Ranking nanobody mutants against an XRE family transcriptional regulator

The target, an XRE family transcriptional regulator: MESAALTPFGKEIKKRLIDINHTQAWLIEQVASVTGLYFDRSYMCKIQTGQLATPKIVQAIREILDLPEQAQDTTQPVQ

The starting nanobody, numbered sequentially along its chain: QVQLQESGGGLVQPGSSLRLSCAASGFDIDKKLMHWVRQAPGKGPEWVSSIMAPIGTINYATSVKGRFSISRDNPSKTLYLQMNSLRPEDSAVYYCARNGAQGIPEPLENPAYRGQGTQVTVSS

The two are predicted to dock like this:
């Protein structure tokens, strides 16, 4: 049995939930409340593995978890 | 340092309107998820409404949808709650809150994430 790999965003979500002592189920309910959109465990899994990148959902997750805004590539040093 | 201060509450009759204000300092309200949460005597905190940064996606609790309206004025760093068709069951202390690591409605447990509240009493 094989599961899809977590993206860096998916790992960040899991790590943050551990840090704030909340479950994935809690986050699913927060996202649904804030956005008013249908959202469940299956969609959360797709977000965490990069199969979906729904902008309203991704932004809600970042704001609820207080994750830093990722301004990619234009100002970052070449590493 | 982050500070939030609610105002605009009062004693009104059923069917009245009130506009609550929340003055924010120490952060930009268009860059944080913001909430209105209320707490009636003897009850736990109840989420009322949220507005997301930066696009401003809005949602409401079903008990207030169609009667309450959240908005913000980013230049003045002020969050608003327009409350129309007020009912006795809307009586509560209303808090504006920035989202914290504890989620909604838990910002009330950490005073750094909320103001001191403004009382709304709807009574004949």
């Amino acid at each position: 049995m094989e599961s899809a790999a977590l993206t860096p965003f998916g790992k960040e979500i899991k790590k943050r939930l551990i840090d704030i002592n909340h479950t994935q189920a809690w986050l699913i309910e927060q996202v649904a409340s804030v956005t008013g959109l249908y959202f469940d465990r299956s969609y959360m899994c797709k977000i965490q593995t990069g199969q979906l990148a729904t902008p309203k959902i991704v932004q809600a997750i970042r704001e609820i978890l207080d994750l830093p805004e990722q301004a990619q590539d234009t100002t970052q040093p070449v590493q | 340092q982050v500070q939030l201060q609610e105002s605009g509450g009062g004693l009104v009759q059923p069917g009245s309107s009130l506009r609550l204000s929340c003055a924010a300092s120490g952060f930009d309200i268009d860059k944080k998820l913001m909430h209105w949460v209320r707490q009636a005597p003897g009850k736990g905190p109840e989420w009322v409404s949220s507005i997301m940064a930066p696009i401003g996606t809005i949602n409401y609790a079903t008990s207030v949808k169609g009667r309450f309206s959240i908005s913000r004025d980013n230049p003045s760093k002020t969050l608003y709650l327009q409350m129309n068709s007020l009912r006795p069951e809307d009586s509560a202390v209303y808090y504006c809150a920035r989202n914290g690591a504890q989620g909604i409605p838990e910002p009330l447990e950490n005073p750094a994430y909320r103001g001191q509240g403004t009382q709304v009493t709807v009574s004949s």

All structures and binding effects below are computed, not measured.

1. The first mutation is G103->V in CDR3, where the glycine only grazes target W26 and Q30. The mutant is a poorer predicted binder than the starting design, which remains the current lead. No reliable binding pose emerges, perhaps because the loop needs glycine's small size or backbone freedom.

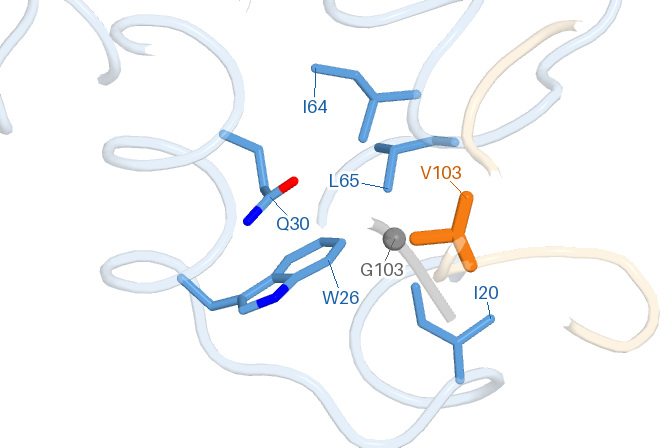
G103->V near target I20, W26, Q30, I64 and L65, with the old side chain gray, the new one orange and target residues blue. Here and below, any dashes link polar atoms that lie close in one sampled model; the text counts only contacts that most of the models share.

2. L33->F in CDR1 is paired with A101->L in CDR3. L33 rests against the target's helical residues V34, E63 and I64, with a backbone hydrogen bond to E63, while A101 touches target I20. Predicted affinity decreases. The complex cannot be modelled with confidence, and either larger side chain could be crowding its site.

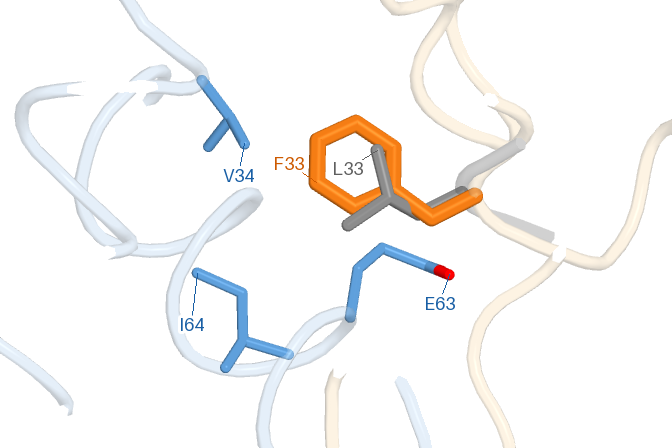
L33->F beside target V34, E63 and I64.

3. Two CDR2 residues change, A53->N and N59->Y. The backbone of A53 hydrogen-bonds to target Q59 and E63, and N59 bonds to the backbone of target S33. This mutant is inferior by the score. Its placement is uncertain, though tyrosine may be too long to reproduce asparagine's bond.

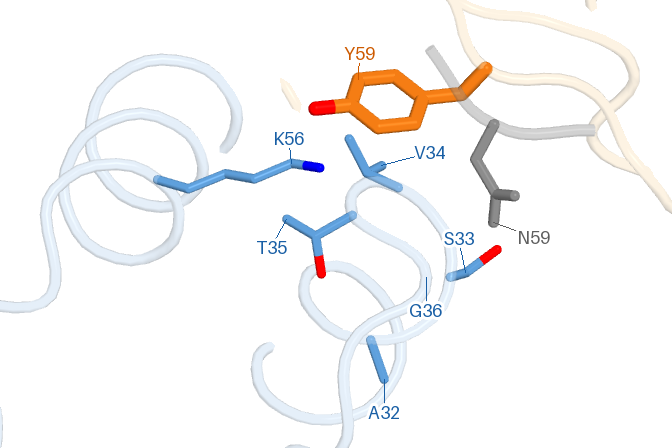
N59->Y with target A32 through G36 and K56.

4. L33->K and A53->H replace the leucine lying on target V34, E63 and I64 and the alanine bonded to target Q59 and E63. Together they are expected to reduce affinity. There is no dependable pose to inspect, but burying lysine's charge against valine and isoleucine would plausibly be costly.

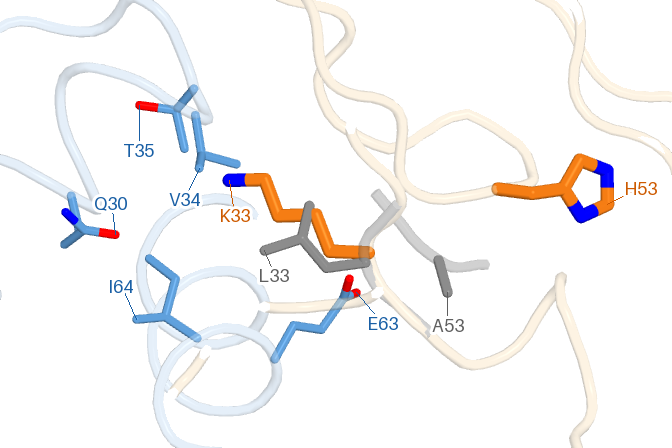
L33->K and A53->H laid onto the earlier pose, with target Q30, V34, T35, E63 and I64.

5. I104->K alters a CDR3 residue whose backbone hydrogen-bonds to target Q30. The result is a poorer predicted binder, with no convincing pose. Lysine could offer the same backbone bond, so that contact does not explain the loss.

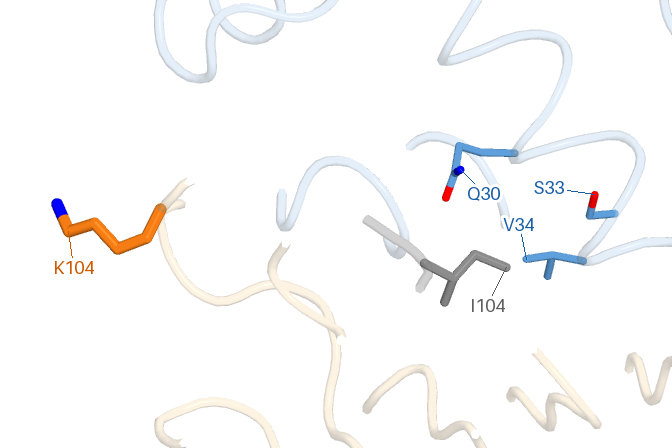
I104->K laid onto the earlier pose, near target Q30, S33 and V34.

6. L33->H comes with P54->I in CDR2. The leucine covers target V34, E63 and I64, whereas the proline just brushes target Q59 and E63. By the score, the pair is inferior to the current lead. The binding mode is unresolved; histidine may be too polar here, but its effect cannot be separated from that of I54.

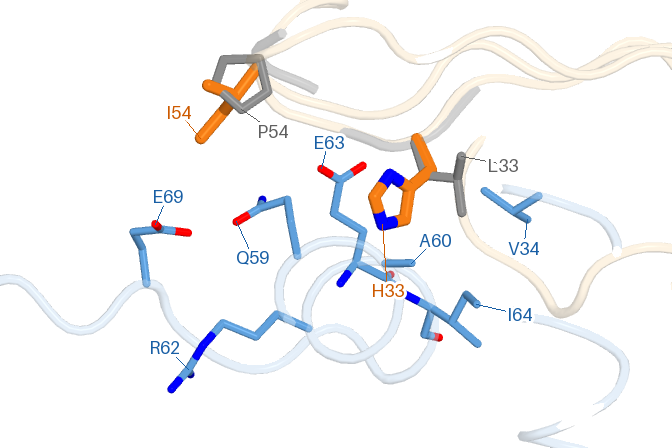
L33->H and P54->I laid onto the earlier pose, with target residues including V34, Q59, E63 and I64.

7. L33->R changes only the leucine that contacts target V34, E63 and I64. Predicted affinity falls, and the starting design is still the current lead. No trustworthy pose is found. Although arginine could in principle pair with target E63, the nonpolar neighbors probably matter more.

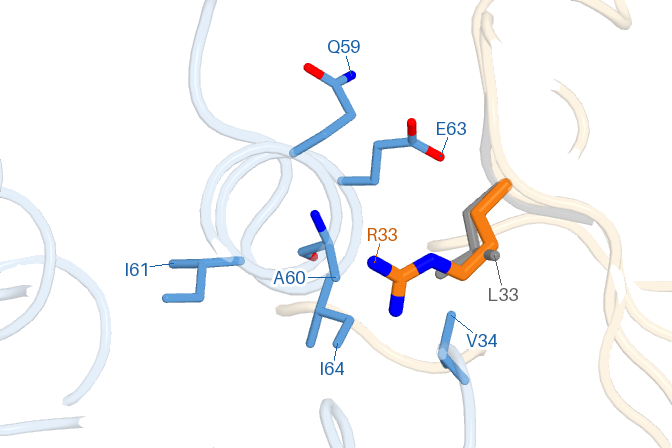
L33->R laid onto the earlier pose, among target residues including V34, A60, E63 and I64.

8. I55->D in CDR2 is combined with E106->M in CDR3. I55 has no lasting contact with the target, and E106 only skims target H22. Predicted affinity increases greatly, and both mutations enter the current lead. D55 now lightly touches target K56, M106 makes no stable contact, and binder A101 gains a backbone hydrogen bond to target H22. An acid near a lysine may help, as may a resettled CDR3, but these modest changes do not fully explain so large a gain, and neither mutation can be credited alone.

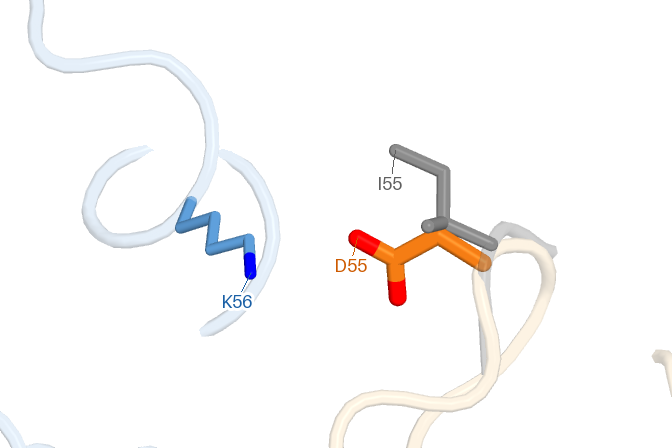
I55->D beside target K56.

9. L33->I is tested with S50->D in CDR2. L33 sits against target V34, E63 and I64, and S50 is at the very edge of contact with V34. The mutant is a far poorer predicted binder and cannot be placed reliably. Isoleucine's branching next to the backbone may fit badly, or aspartate may bring a charge too near the valine.

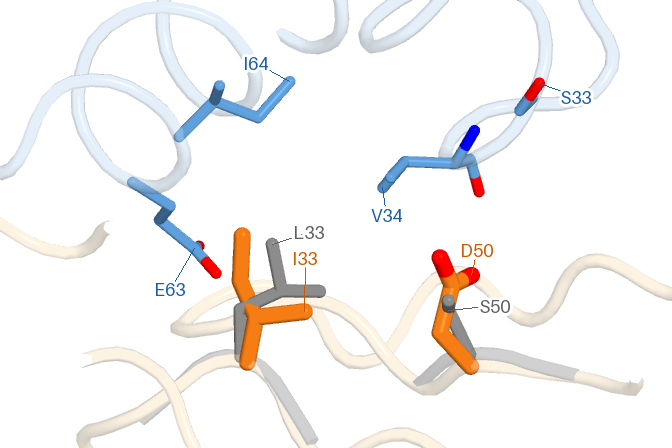
L33->I and S50->D laid onto the earlier pose, with target S33, V34, E63 and I64.

10. P54->A removes a proline that, in the current lead, leans on target Q59. The mutation is expected to enhance affinity and is carried forward. A54 keeps that contact and adds a backbone hydrogen bond to target E63, while binder D55 forms a salt bridge with target K56. Alanine has the backbone NH that proline lacks, which likely permits the new bond. These gains apparently outweigh losses in CDR3, where A101 leaves target I20 and H22, and I104 loses its bond to target Q30.

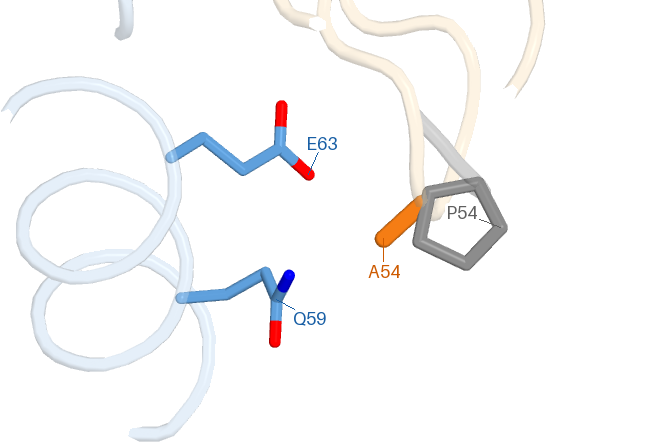
P54->A with target Q59 and E63.

11. L33->F and D55->L replace the leucine on target V34, E63 and I64 and the aspartate paired with target K56. Predicted affinity decreases sharply. F33 touches the same residues as before, and L55 lies against target K56 and Q59 without a salt bridge. Binder N59 gains contact with target V34, but binder W47, M52 and T57 lose their links to target S33, Q59 and K56, respectively. Lost polar bonds to the lysine, extra bulk at position 33, or both may be responsible.

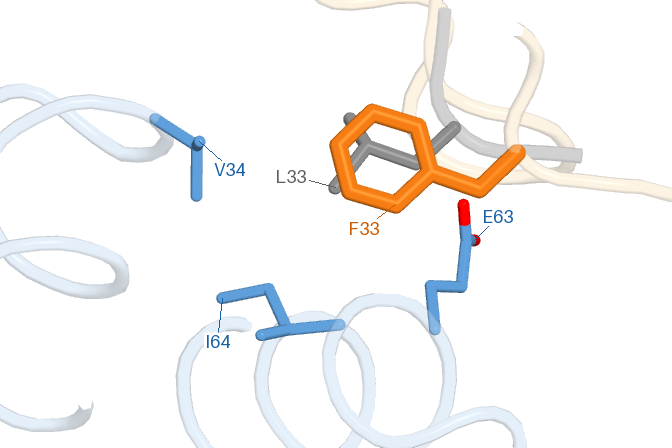
L33->F against target V34, E63 and I64.

12. S50->G removes a side chain that grazes target V34, and D55->E lengthens the acid bridging to target K56. The mutant is inferior by the score. Neither new residue holds a target contact, and binder T57 loses its hydrogen bond to K56, although binder I104 regains its bond to target Q30. Negative charge alone may not suffice at position 55, though glycine could also be loosening CDR2.

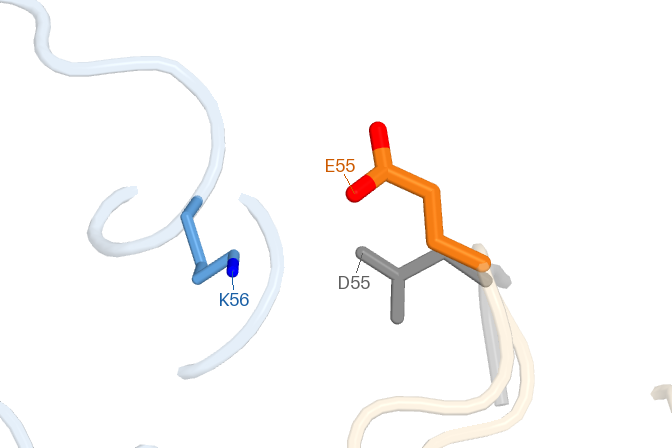
D55->E near target K56.

13. A54->I is joined by N99->K in CDR3. A54 contacts target Q59 and E63, while N99 touches target I64 and hydrogen-bonds to its backbone. These mutations are expected to reduce affinity. I54 preserves alanine's contacts, but K99 trades I64 for a salt bridge with target D66. The pose shifts, and binder N59 bonds to the backbone of target V34. The new salt bridge may not repay the loss of asparagine's backbone anchor.

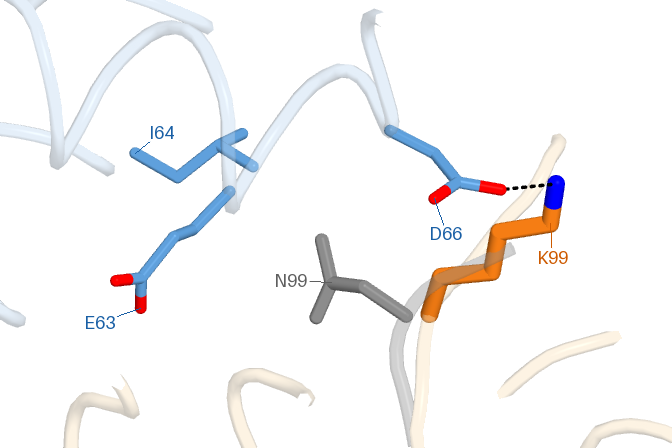
N99->K with target E63, I64 and D66.

14. I58->T in CDR2 and A101->P in CDR3 change residues with no persistent target contact in the current lead. The mutant is a better predicted binder, and both mutations are kept. T58 just reaches target V34, while P101 nestles against target I20 and makes a backbone hydrogen bond to target H22. Binder N59 gains contact with target T35, and binder I104 bonds to target Q30 again. Proline may stiffen CDR3 in a useful shape, although threonine could share the credit.

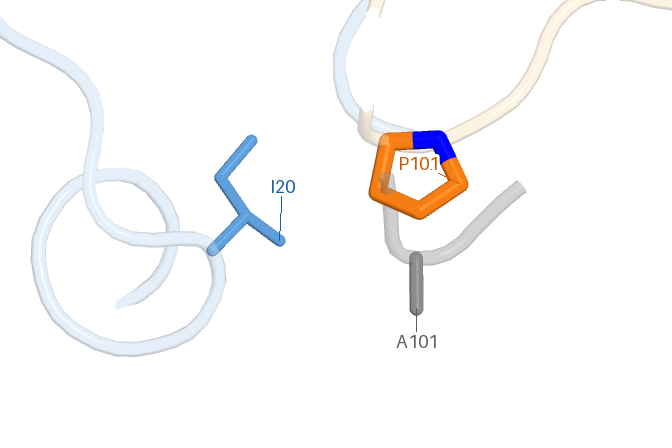
A101->P beside target I20.

15. F27->T in CDR1 accompanies M52->Y in CDR2. F27 has no regular target partner, but M52 fits among target V34, Q59, A60 and E63. This mutant is far inferior by the score, and its pose is unreliable. A rigid ring may not fit where methionine does, or losing phenylalanine may disturb the fold of CDR1.

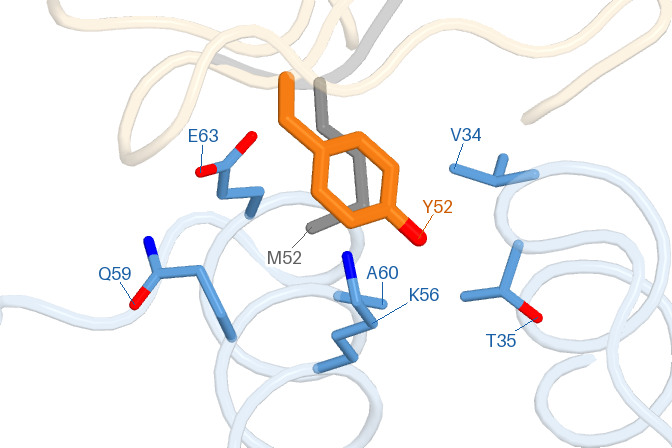
M52->Y among target V34, T35, K56, Q59, A60 and E63.

16. M52->R and A53->L alter the methionine contacting target V34, Q59, A60 and E63 and the alanine whose backbone bonds to E63. Predicted affinity drops steeply, and no credible pose results. As with tyrosine, a larger, more polar residue at position 52 may suit the valine and alanine poorly, though neither mutation is tested alone.

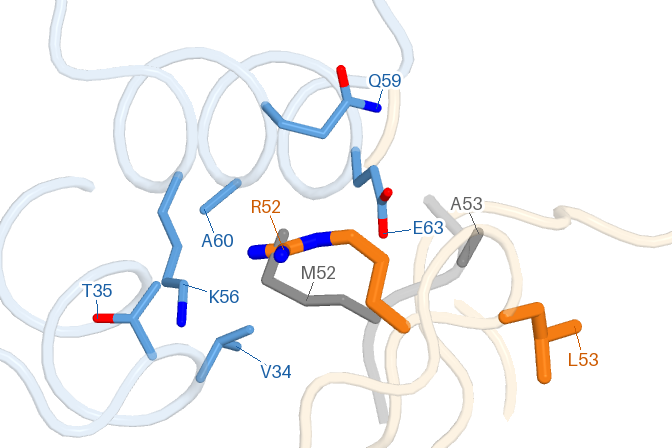
M52->R and A53->L laid onto the earlier pose, with target V34, T35, K56, Q59, A60 and E63.

17. L33->V shortens the side chain spanning target V34, E63 and I64. It gives a poorer predicted binder than the current lead. V33 still meets V34 and E63 but no longer reaches I64, suggesting that this site needs leucine's length as well as its nonpolar character.

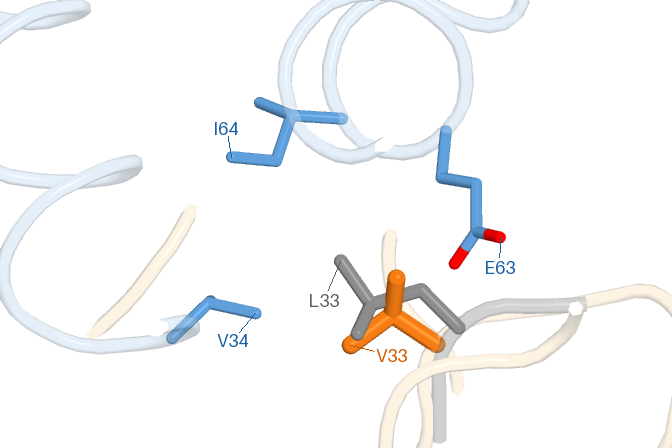
L33->V with target V34, E63 and I64.

18. G103->I replaces the CDR3 glycine that lightly touches target W26 and Q30. The mutation is expected to reduce affinity and is not kept. I103 finds no stable partner, binder P101 loses target I20 and H22, and binder N59 loses target T35. As with valine earlier, a branched side chain here probably disturbs the loop's shape.

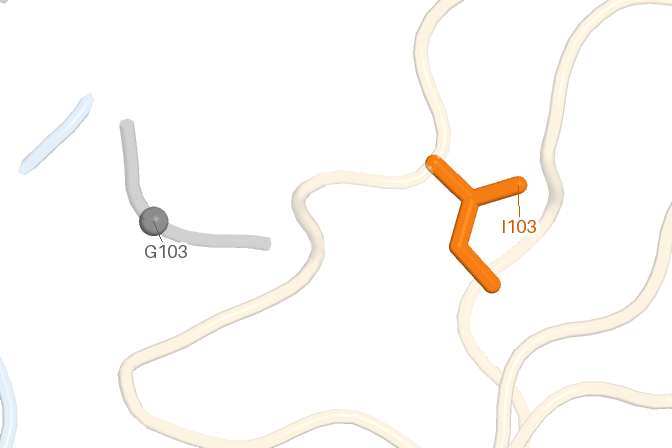
G103->I, with the old binder laid onto the new pose.

The best design overall is mutant 14, a far better predicted binder than the start, with a confidently modelled interface. It carries P54->A, I55->D, I58->T, A101->P and E106->M.

Its sequence: QVQLQESGGGLVQPGSSLRLSCAASGFDIDKKLMHWVRQAPGKGPEWVSSIMAADGTTNYATSVKGRFSISRDNPSKTLYLQMNSLRPEDSAVYYCARNGPQGIPMPLENPAYRGQGTQVTVSS

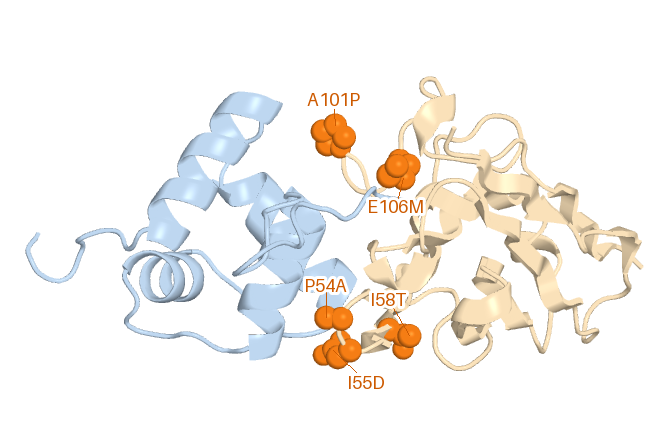
The final complex, with the target pale blue, the binder pale orange and side chains that differ from the start as orange spheres.

Against this target, the predictions favor a nonpolar center made of binder L33, on target V34, E63 and I64, and binder M52, on target V34, Q59, A60 and E63. Shortening position 33 or making it arginine lowers predicted affinity. Its other replacements, and tyrosine or arginine at 52, also fare worse, though always alongside a second mutation.

Around that center, the models favor hydrogen bonds involving the backbone. Binder A53 and A54 use theirs to engage target E63, with alanine preferred to proline at 54, while binder N59 and N99 bond to the backbone of target S33 and I64. Binder K32 pairs with target D66, and framework W47 rests on target S33. Near target K56, short polar side chains appear best: T57 supplies a hydrogen bond, and mutants replacing D55 with leucine or glutamate rank lower, although the D55 salt bridge is not among the final model's contacts.

In CDR3, the predictions favor P101 against target I20 and H22, glycine at 103, and isoleucine over lysine at 104, whose backbone bonds to target Q30. They argue against branched residues at 103, added charge or bulk in the nonpolar center, and giving up an established backbone bond for a new salt bridge.